The starting design is an antibody Fv with no reliably predicted position on its target, 50S ribosomal protein L29 from Labilithrix sp., so its contacts cannot be assigned.

Target sequence: MKLSHLSTRDLEAQAQRIEAQLKKLAHRPRPTPSERTLTAELKRMRLSLKDQLQRRDFAPAPRSRDA

Starting design: VH: QVQLPESGPRLVKPSETLSLTCSVSGELIQSPFKAWTWIRQHPGKGLEWIGNIFLFGATKYSPSLKTRLTISIDTSKNQFYLRLNSATAADTAVYYCARSASPGQARSDILYGMDVWGQGTTVTVSS VL: DIVMTQSPLSLPVTPGEPASISCRSSQSLLDSEGYNSLDWYLQKPGQSPQLLIYLASNRFSGVPDRFSGSGSGTYFTLKISRVEAEDVGVYYCMQSEESPYTFGQGTKVEIK

Co-folded model of the target and the binder:
Amino acid sequence: MKLSHLSTRDLEAQAQRIEAQLKKLAHRPRPTPSERTLTAELKRMRLSLKDQLQRRDFAPAPRSRDA
Amino acid sequence: QVQLPESGPRLVKPSETLSLTCSVSGELIQSPFKAWTWIRQHPGKGLEWIGNIFLFGATKYSPSLKTRLTISIDTSKNQFYLRLNSATAADTAVYYCARSASPGQARSDILYGMDVWGQGTTVTVSS
Amino acid sequence: DIVMTQSPLSLPVTPGEPASISCRSSQSLLDSEGYNSLDWYLQKPGQSPQLLIYLASNRFSGVPDRFSGSGSGTYFTLKISRVEAEDVGVYYCMQSEESPYTFGQGTKVEIK
């Protein structure tokens, strides 16, 4: 499975879910080792999603047959 | 070690719902670099992909099952689920849960094949 | 759906000799980044499947180096350089390029 196969709308939805998860984890006063690992993974996925969304901002929009 | 034991009723009556649980131990199921998969194997037959769930809501379902199929996650219990409505004898199989993962930080955009499998649970759909 | 066709379906082997299993897909599994989304699994008698090879040619951690995968596009091969008794079971290829993900029919490897 590859991030490049998700639609722009799906990438944005997943970025929102990741931000919500990071917010919940930031409220943990004593995170476990697994929670620290998850936080690092979520931050890394957030960067990967931002990179994928930026690539779409630089690419020409696909032209429909009506154009 | 990550383990994926399957559980649920072993006998399901026709027309009822087949429901299975995969319990994940050794990691948190909300990891964004994993996909959680259901596979089945009919008696004496090969493997059939049922579907998976990715990023807490991105699902892919086998088209032959999708009208009856739900895959979901409960992060508070560290579990994911298979629900297959309107069961028939054709749903009799061994059911596996499995995990797909990406390689470390260098490969965060690609998931490997299914590198961890449960032991399998036999479900019989019969009167 | 991408149809995966394995050959042979039954492969009797003598320990110490090589074995080869082929897998053909009805569509190319090669993506725009040069990866083939093709995996090989072994299901030993009475066990769950286990991953051998991912992305056509990468040996999974802990898999003996007598196993190797090759191929690209629509034709793929799993080779066992010297078969051992523990290698018996059913071998499956699987594509994950396009949903639904599909397996080959399986190749039963057994000692003759």
């Amino acid at each position: 499975m590859k991030l490049s196969h998700l639609s722009t709308r799906d990438l944005e939805a997943q970025a929102q879910r990741i931000e919500a998860q990071l917010k919940k984890l930031a409220h943990r006063p004593r995170p476990t080792p697994s929670e620290r690992t998850l936080t690092a993974e979520l931050k890394r996925m957030r960067l990967s999603l931002k990179d994928q969304l930026q690539r779409r901002d630089f690419a020409p929009a696909p032209r429909s047959r009506d154009a | 070690q990550v383990q994926l034991p399957e559980s649920g009723p072993r006998l399901v009556k026709p027309s009822e719902t087949l429901s299975l649980t995969c319990s994940v131990s050794g990691e948190l199921i909300q990891s964004p670099f994993k996909a959680w998969t259901w596979i089945r194997q009919h008696p004496g037959k090969g493997l059939e992909w049922i579907g998976n769930i990715f990023l807490f809501g991105a699902t892919k379902y086998s088209p032959s099952l999708k009208t009856r199929l739900t895959i979901s996650i409960d992060t508070s219990k560290n579990q994911f689920y298979l629900r297959l409505n309107s069961a028939t004898a054709a749903d009799t199989a061994v059911y596996y849960c499995a995990r797909s993962a990406s390689p470390g930080q260098a490969r965060s955009d690609i998931l490997y094949g299914m590198d961890v499998w449960g032991q399998g649970t036999t479900v019989t759909v019969s009167s | 759906d991408i149809v995966m066709t394995q050959s042979p379906l039954s492969l009797p082997v003598t320990p110490g000799e090589p074995a080869s299993i082929s897998c053909r897909s009805s569509q190319s599994l090669l993506d725009s980044e040069g990866y083939n989304s093709l995996d090989w699994y072994l299901q030993k008698p009475g066990q769950s499947p286990q991953l051998l090879i991912y992305l056509a040619s990468n040996r999974f951690s802990g898999v003996p180096d007598r196993f190797s995968g090759s191929g690209s596009g629509t034709y793929f091969t799993l080779k066992i350089s010297r078969v051992e008794a523990e290698d018996v079971g059913v071998y499956y290829c699987m594509q994950s390029e396009e949903s639904p993900y599909t397996f080959g029919q399986g190749t039963k490897v057994e000692i003759k």

All structures and outcomes here come from computation, and none from experiment. Binder residues are marked VH or VL and numbered sequentially along each chain. Each step mutates the template, meaning the best design so far, and is judged against it.

## Step 1

What happens with isoleucine in place of VH Ser31 (CDR-H1) and tyrosine in place of VH Leu55 (CDR-H2)?

Result: The pair is predicted to be harmful and is dropped. Both side chains grow, but no dependable pose shows whether either gets in the way.

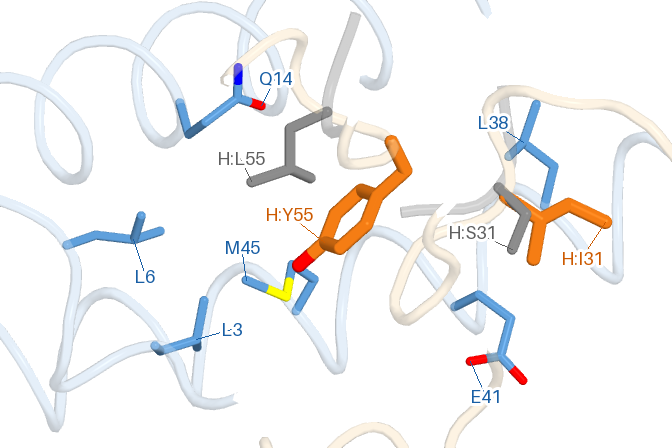
VH Ile31 and Tyr55, with old side chains gray, new ones orange, and target residues including Gln14 and Glu41 blue. In every panel, a dashed line is a polar contact in that particular model; a bond that most other predictions lack is treated as absent in the text.

## Step 2

How does aspartate in place of VH Leu55 fare?

Result: The predicted effect is negative, so leucine stays. This position may prefer a nonpolar side chain to a charge, though the pose remains uncertain.

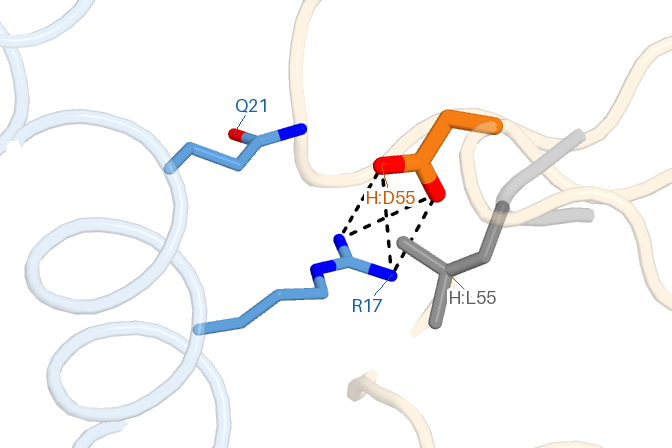
VH Asp55 with target Arg17 and Gln21, the old binder overlaid on the new pose.

## Step 3

What does threonine in place of VL Glu97 (CDR-L3) do?

Result: The shorter, uncharged side chain is predicted to be harmful, and glutamate is kept. No trustworthy contacts explain why.

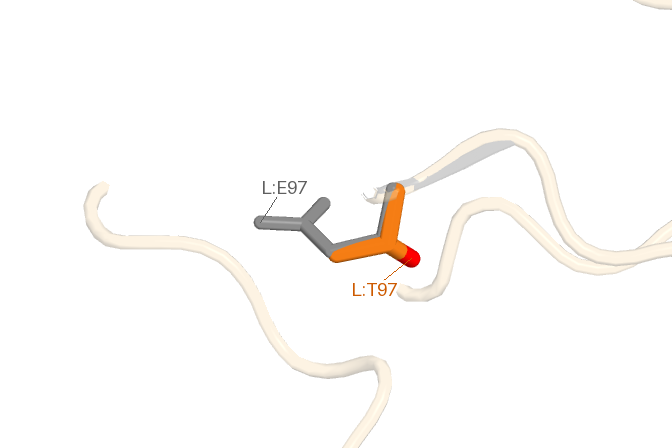
VL Thr97, the old binder overlaid on the new pose, with no target residue close enough to draw.

## Step 4

What follows from glycine in place of VH Phe56 (CDR-H2)?

Result: The predicted effect is negative, and phenylalanine stays. Glycine removes an aromatic surface and may loosen the loop, but no reliable pose confirms either as the cause.

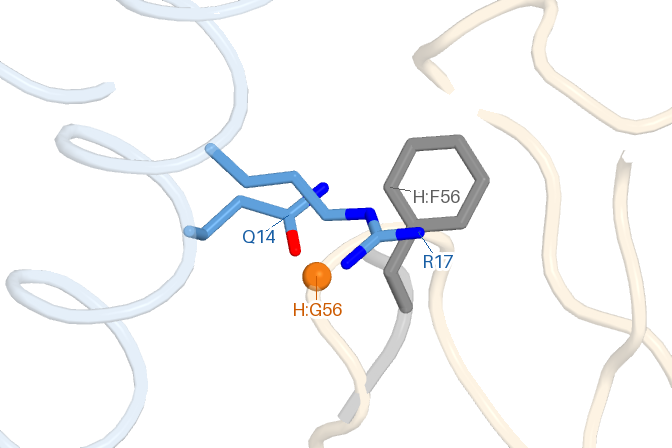
VH Gly56 with target Gln14 and Arg17, the old binder overlaid on the new pose.

## Step 5

What about tyrosine in place of VH Asp109 (CDR-H3)?

Result: It is predicted to be harmless, about level with the template, and is not adopted. A credible pose does appear, with the ring against target Leu3 and Ser48.

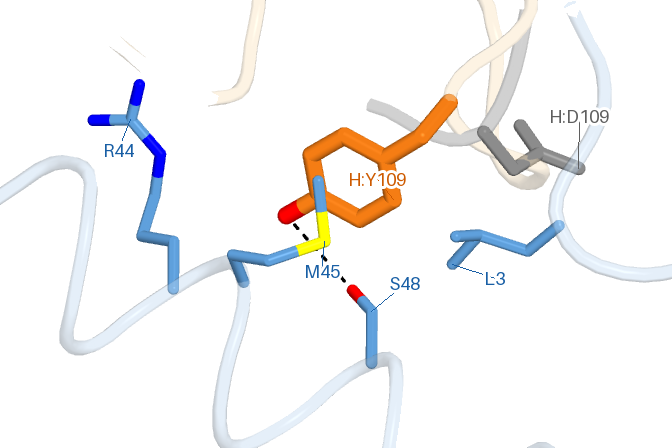
VH Tyr109 with target Leu3, Arg44, Met45 and Ser48.

## Step 6

How does VH respond to tyrosine in place of Gln30 and leucine in place of Pro32 (both CDR-H1), plus histidine in place of Leu55?

Result: The trio is predicted to be harmful and is discarded. The pose is unresolved, and no single mutation can be blamed.

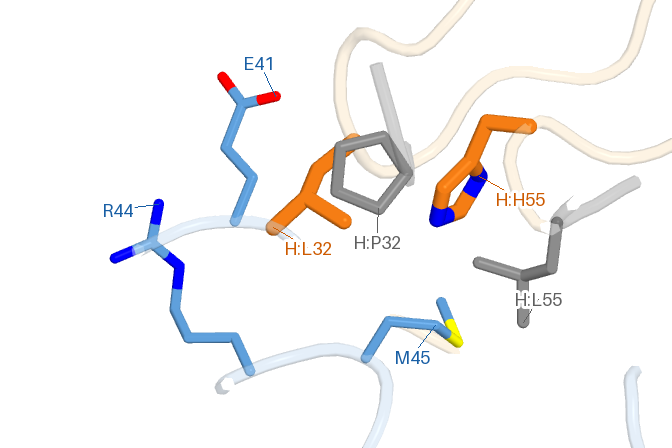
VH Leu32 and His55 with target Glu41, Arg44 and Met45, the old binder overlaid on the new pose.

## Step 7

What if VH carries tyrosine in place of Pro32, lysine in place of Phe56 and aspartate in place of Gln105 (CDR-H3)?

Result: The predicted effect is negative, and the template stands. With three loops altered and no settled pose, the cause is unclear.

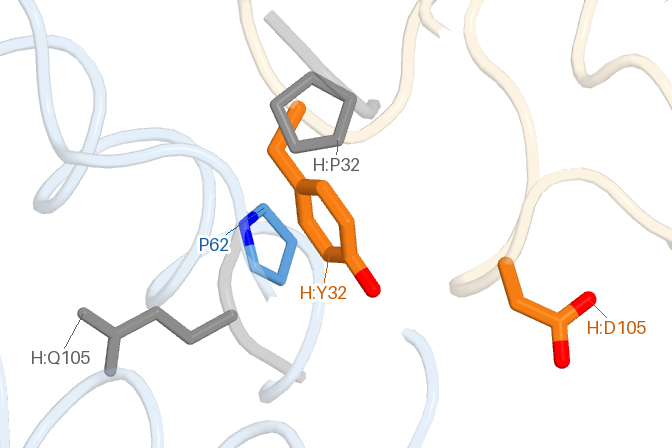
VH Tyr32 and Asp105 with target Pro62, the old binder overlaid on the new pose.

## Step 8

What comes of leucine in place of VH Phe33 (CDR-H1) and histidine in place of VH Ser108 (CDR-H3)?

Result: The predicted effect is roughly neutral, and neither is kept. VH Leu33 lies against target Glu41 and Met45, and VH His108 against target Arg44. A defined pose need not mean a better design.

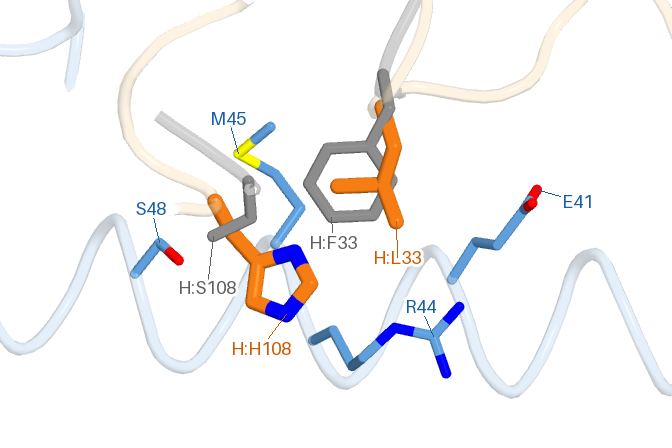
VH Leu33 and His108 with target Glu41, Arg44, Met45 and Ser48.

## Step 9

How does valine in place of VH Ser31 fare?

Result: It is predicted to be harmful, so serine stays. Like isoleucine in step 1, valine trades a small polar group for a branched hydrocarbon. The hydroxyl may matter, though the pose is too uncertain to tell.

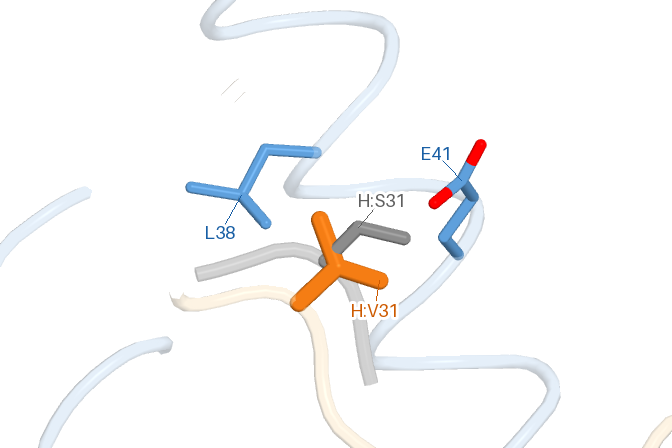
VH Val31 with target Leu38 and Glu41.

## Step 10

What happens with threonine in place of VH Leu28 (CDR-H1) and isoleucine in place of VH Leu55?

Result: The predicted effect is negative, and both leucines remain. No reliable contacts account for it.

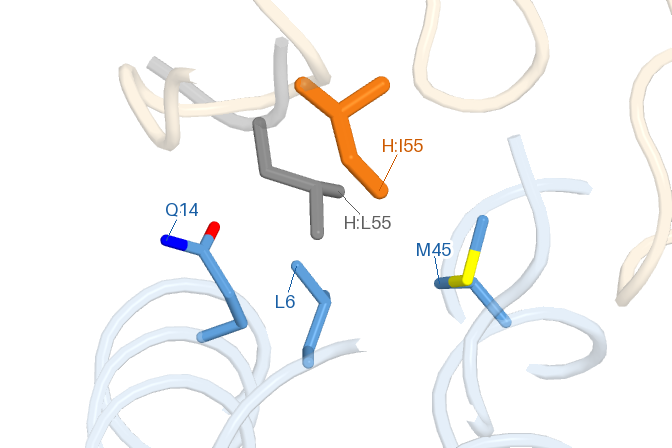
VH Ile55 with target Leu6, Gln14 and Met45.

## Step 11

What if tyrosine in place of VH Leu55 and tyrosine in place of VH Asp109 join leucine in place of VL Asp31 (CDR-L1)?

Result: The set is predicted to be harmful and is dropped. VH Tyr109 alone is harmless, which suggests the other mutations or the combination are responsible. The pose is uncertain.

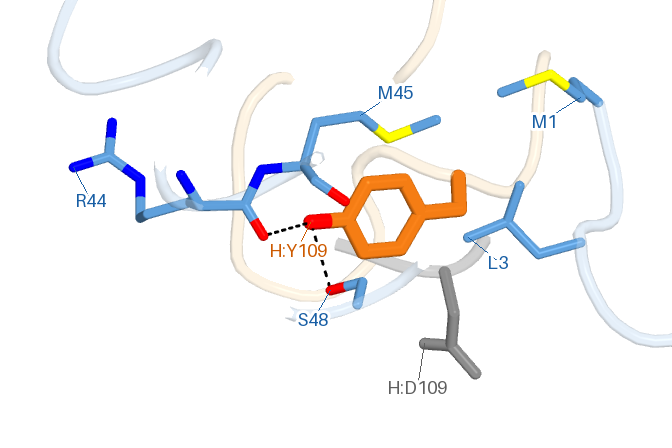
VH Tyr109 with target Met1, Leu3, Arg44, Met45 and Ser48.

## Step 12

What do valine in place of VH Leu28 and isoleucine in place of VH Pro32 do?

Result: Their predicted effect is negative, leaving the template unchanged. Losing proline could reshape CDR-H1, but no dependable pose supports this.

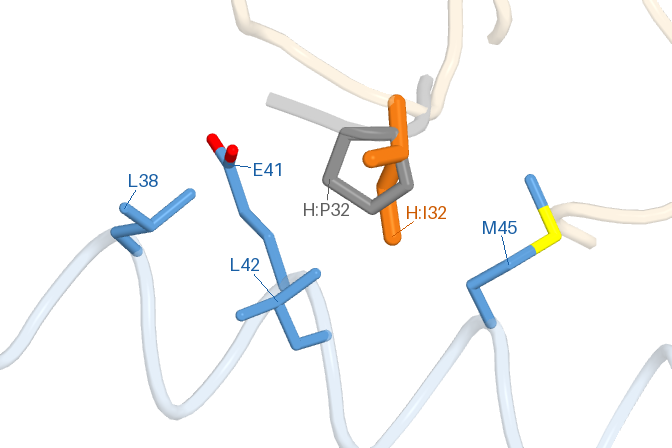
VH Ile32 with target Leu38, Glu41, Leu42 and Met45.

## Step 13

What follows from serine in place of VH Leu111 (CDR-H3), aspartate in place of VL Ser37 (CDR-L1) and leucine in place of VL Ser99 (CDR-L3)?

Result: The trio is predicted to be helpful, and this design becomes the template. All three meet the target's N-terminal end: VH Ser111 hydrogen-bonds to the backbone of Met1, VL Asp37 forms a salt bridge with Lys2, and VL Leu99 grazes His5. The polar pairings plausibly anchor this segment, although no mutation can be credited alone.

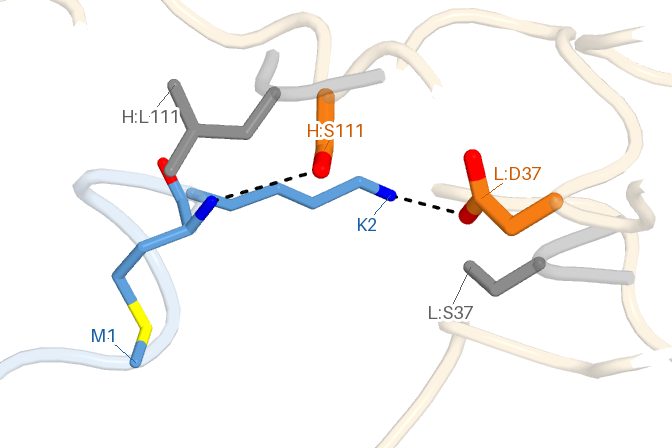
VH Ser111 and VL Asp37 with target Met1 and Lys2.

## Step 14

In CDR-H2, VH Phe54 rests against target Met1, Leu3 and Leu6, while VH Ala58 just reaches target Leu6 and Gln14. What happens with tryptophan in place of Phe54 and leucine in place of Ala58?

Result: The predicted effect is strongly positive, and both enter the template. VH Trp54 contacts target Leu6, Gln14 and Met45, and VH Leu58 sits against target Leu6, Asp10 and Gln14. The larger nonpolar side chains probably fill this surface better. That apparently outweighs the lost contacts of VH Leu55 with target Gln14 and VH Asp109 with target Ser4.

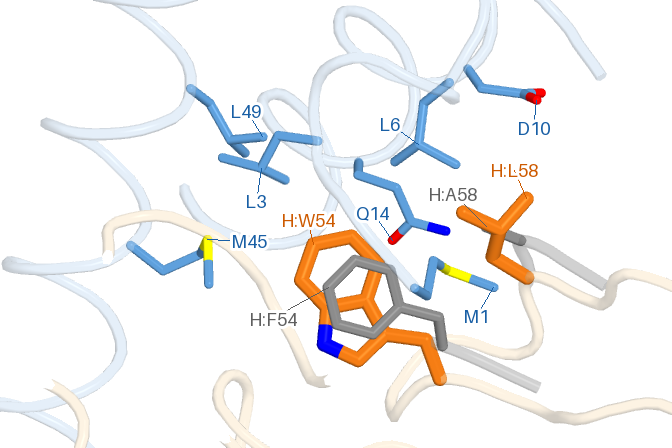
VH Trp54 and Leu58 with target residues including Leu6, Asp10, Gln14 and Met45.

## Step 15

VH Ala101 (CDR-H3) has no consistent contact with the target. What does serine in place of Ala101 do?

Result: It is predicted to be helpful and is carried forward. Serine makes no lasting contact either, but VH Ala106 now meets target Leu47, and VH Ser111 meets target Lys2. The benefit may be indirect, through the shape of the loop.

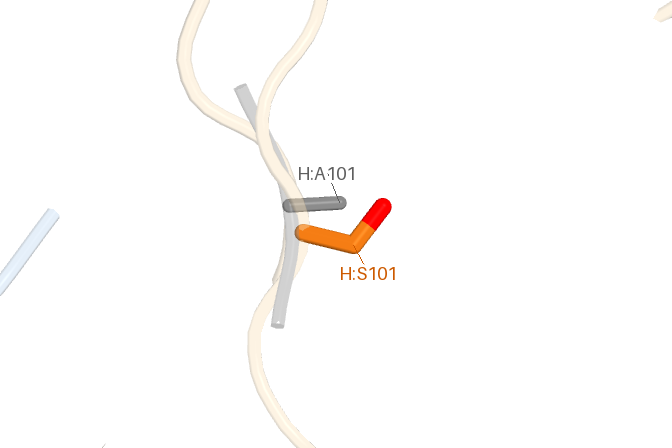
VH Ser101, with no target residue close enough to draw.

## Step 16

VH Trp54 now touches target Met1, Leu3, Leu6, Gln14 and Met45. VH Asp109 lies against target Lys2 and Leu3, makes a backbone hydrogen bond with Lys2, and hydrogen-bonds to Ser4 and the backbone of Leu3 and Ser4. What comes of phenylalanine in place of Trp54 and asparagine in place of Asp109?

Result: The pair is predicted to be very harmful and is rejected. VH Phe54 loses target Gln14 and Met45. VH Asn109 keeps the hydrogen bonds to target Leu3 and Ser4 but loses the rest. VH Ala106 also leaves target Arg44, while VH Leu28 and Lys60 gain target Ser34 and Met1, respectively. Both the smaller ring and the missing negative charge near target Lys2 may contribute.

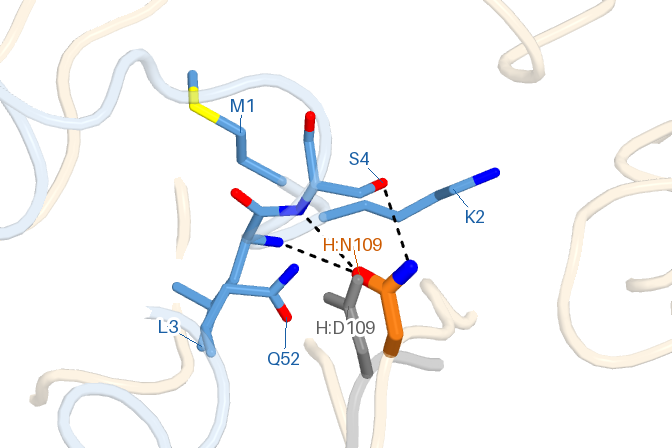
VH Asn109 with target Met1, Lys2, Leu3, Ser4 and Gln52.

## Step 17

VH Phe56 nestles against target Arg17, Ile18, Gln21 and Leu42, with a backbone hydrogen bond to Arg17. VH Ser102 (CDR-H3) grazes target Met1, and VL Ser96 (CDR-L3) brushes target Lys2 and His5. What about methionine in place of Phe56, glycine in place of Ser102 and isoleucine in place of Ser96?

Result: The predicted effect is strongly negative, and the template stands. VH Met56 keeps only target Gln21, VH Gly102 has no consistent contact, and VL Ile96 merely skims target Lys2. VH Ala106 loses target Arg44 and Leu47, and VH Asp109 no longer rests against target Leu3.

New contacts do not compensate: VH Leu28 and Leu55 reach target Ser34 and Gln14, respectively, and VL Glu97 forms a salt bridge with target Lys2. Losing the aromatic ring is a plausible cause, consistent with steps 4 and 7, but it is not isolated here.

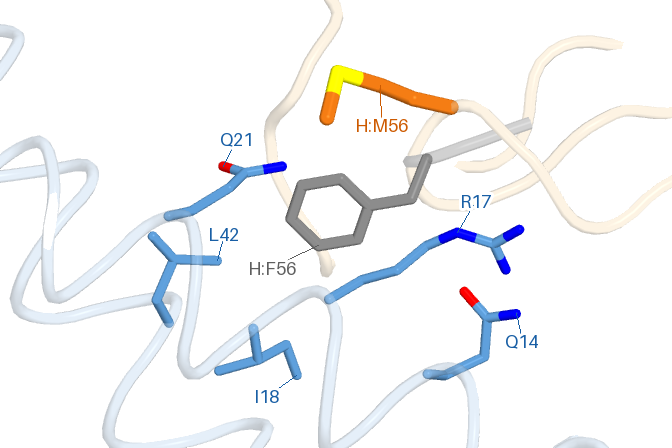
VH Met56 with target Gln14, Arg17, Ile18, Gln21 and Leu42.

## What the predictions favor

The best design comes from step 15 and is predicted to be far better than the start, with a well-defined interface. It carries VH Trp54, Leu58, Ser101 and Ser111, plus VL Asp37 and Leu99.

Final design: VH: QVQLPESGPRLVKPSETLSLTCSVSGELIQSPFKAWTWIRQHPGKGLEWIGNIWLFGLTKYSPSLKTRLTISIDTSKNQFYLRLNSATAADTAVYYCARSSSPGQARSDISYGMDVWGQGTTVTVSS VL: DIVMTQSPLSLPVTPGEPASISCRSSQSLLDSEGYNDLDWYLQKPGQSPQLLIYLASNRFSGVPDRFSGSGSGTYFTLKISRVEAEDVGVYYCMQSEELPYTFGQGTKVEIK

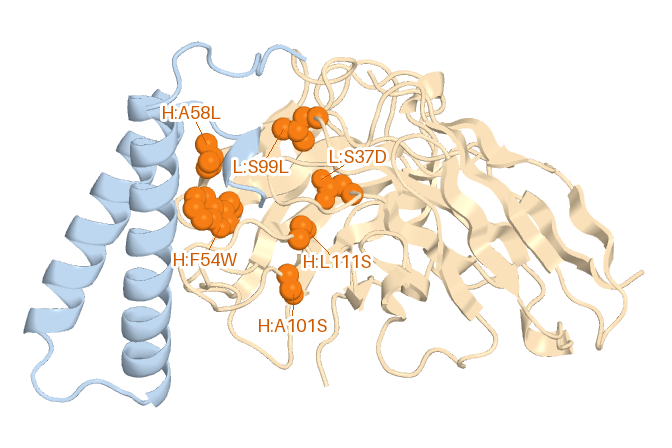
The final complex, target pale blue and binder pale orange, with side chains that differ from the start as orange spheres.

Around the target's N-terminus, the predictions favor acidic and small polar side chains. VL Asp31 and Asp37 form salt bridges with target Lys2, VH Ser111 lies beside it, and VH Asp109 hydrogen-bonds along target Lys2 to Ser4. VL Glu97, Leu99 and Tyr101 engage target His5.

In CDR-H2 they favor large nonpolar side chains: VH Trp54 and Leu58 over target Leu6 and Gln14, and aromatic VH Phe56 against target Ile18 and Leu42. VH Pro32 and Phe33 add packing around target Met45. Polar support comes from VH Ser31 hydrogen-bonding to target Glu41, and from salt bridges joining VH Lys60 to target Asp10 and VL Glu33 to target Arg55. VH Ser101 is favored over alanine without any consistent target contact.

Single mutations of the starting design argue against VH Val31, Asp55 and Gly56, and VL Thr97. At the defined interface, the predictions disfavor shrinking VH Trp54 while neutralizing VH Asp109, and replacing VH Phe56 together with VH Ser102 and VL Ser96.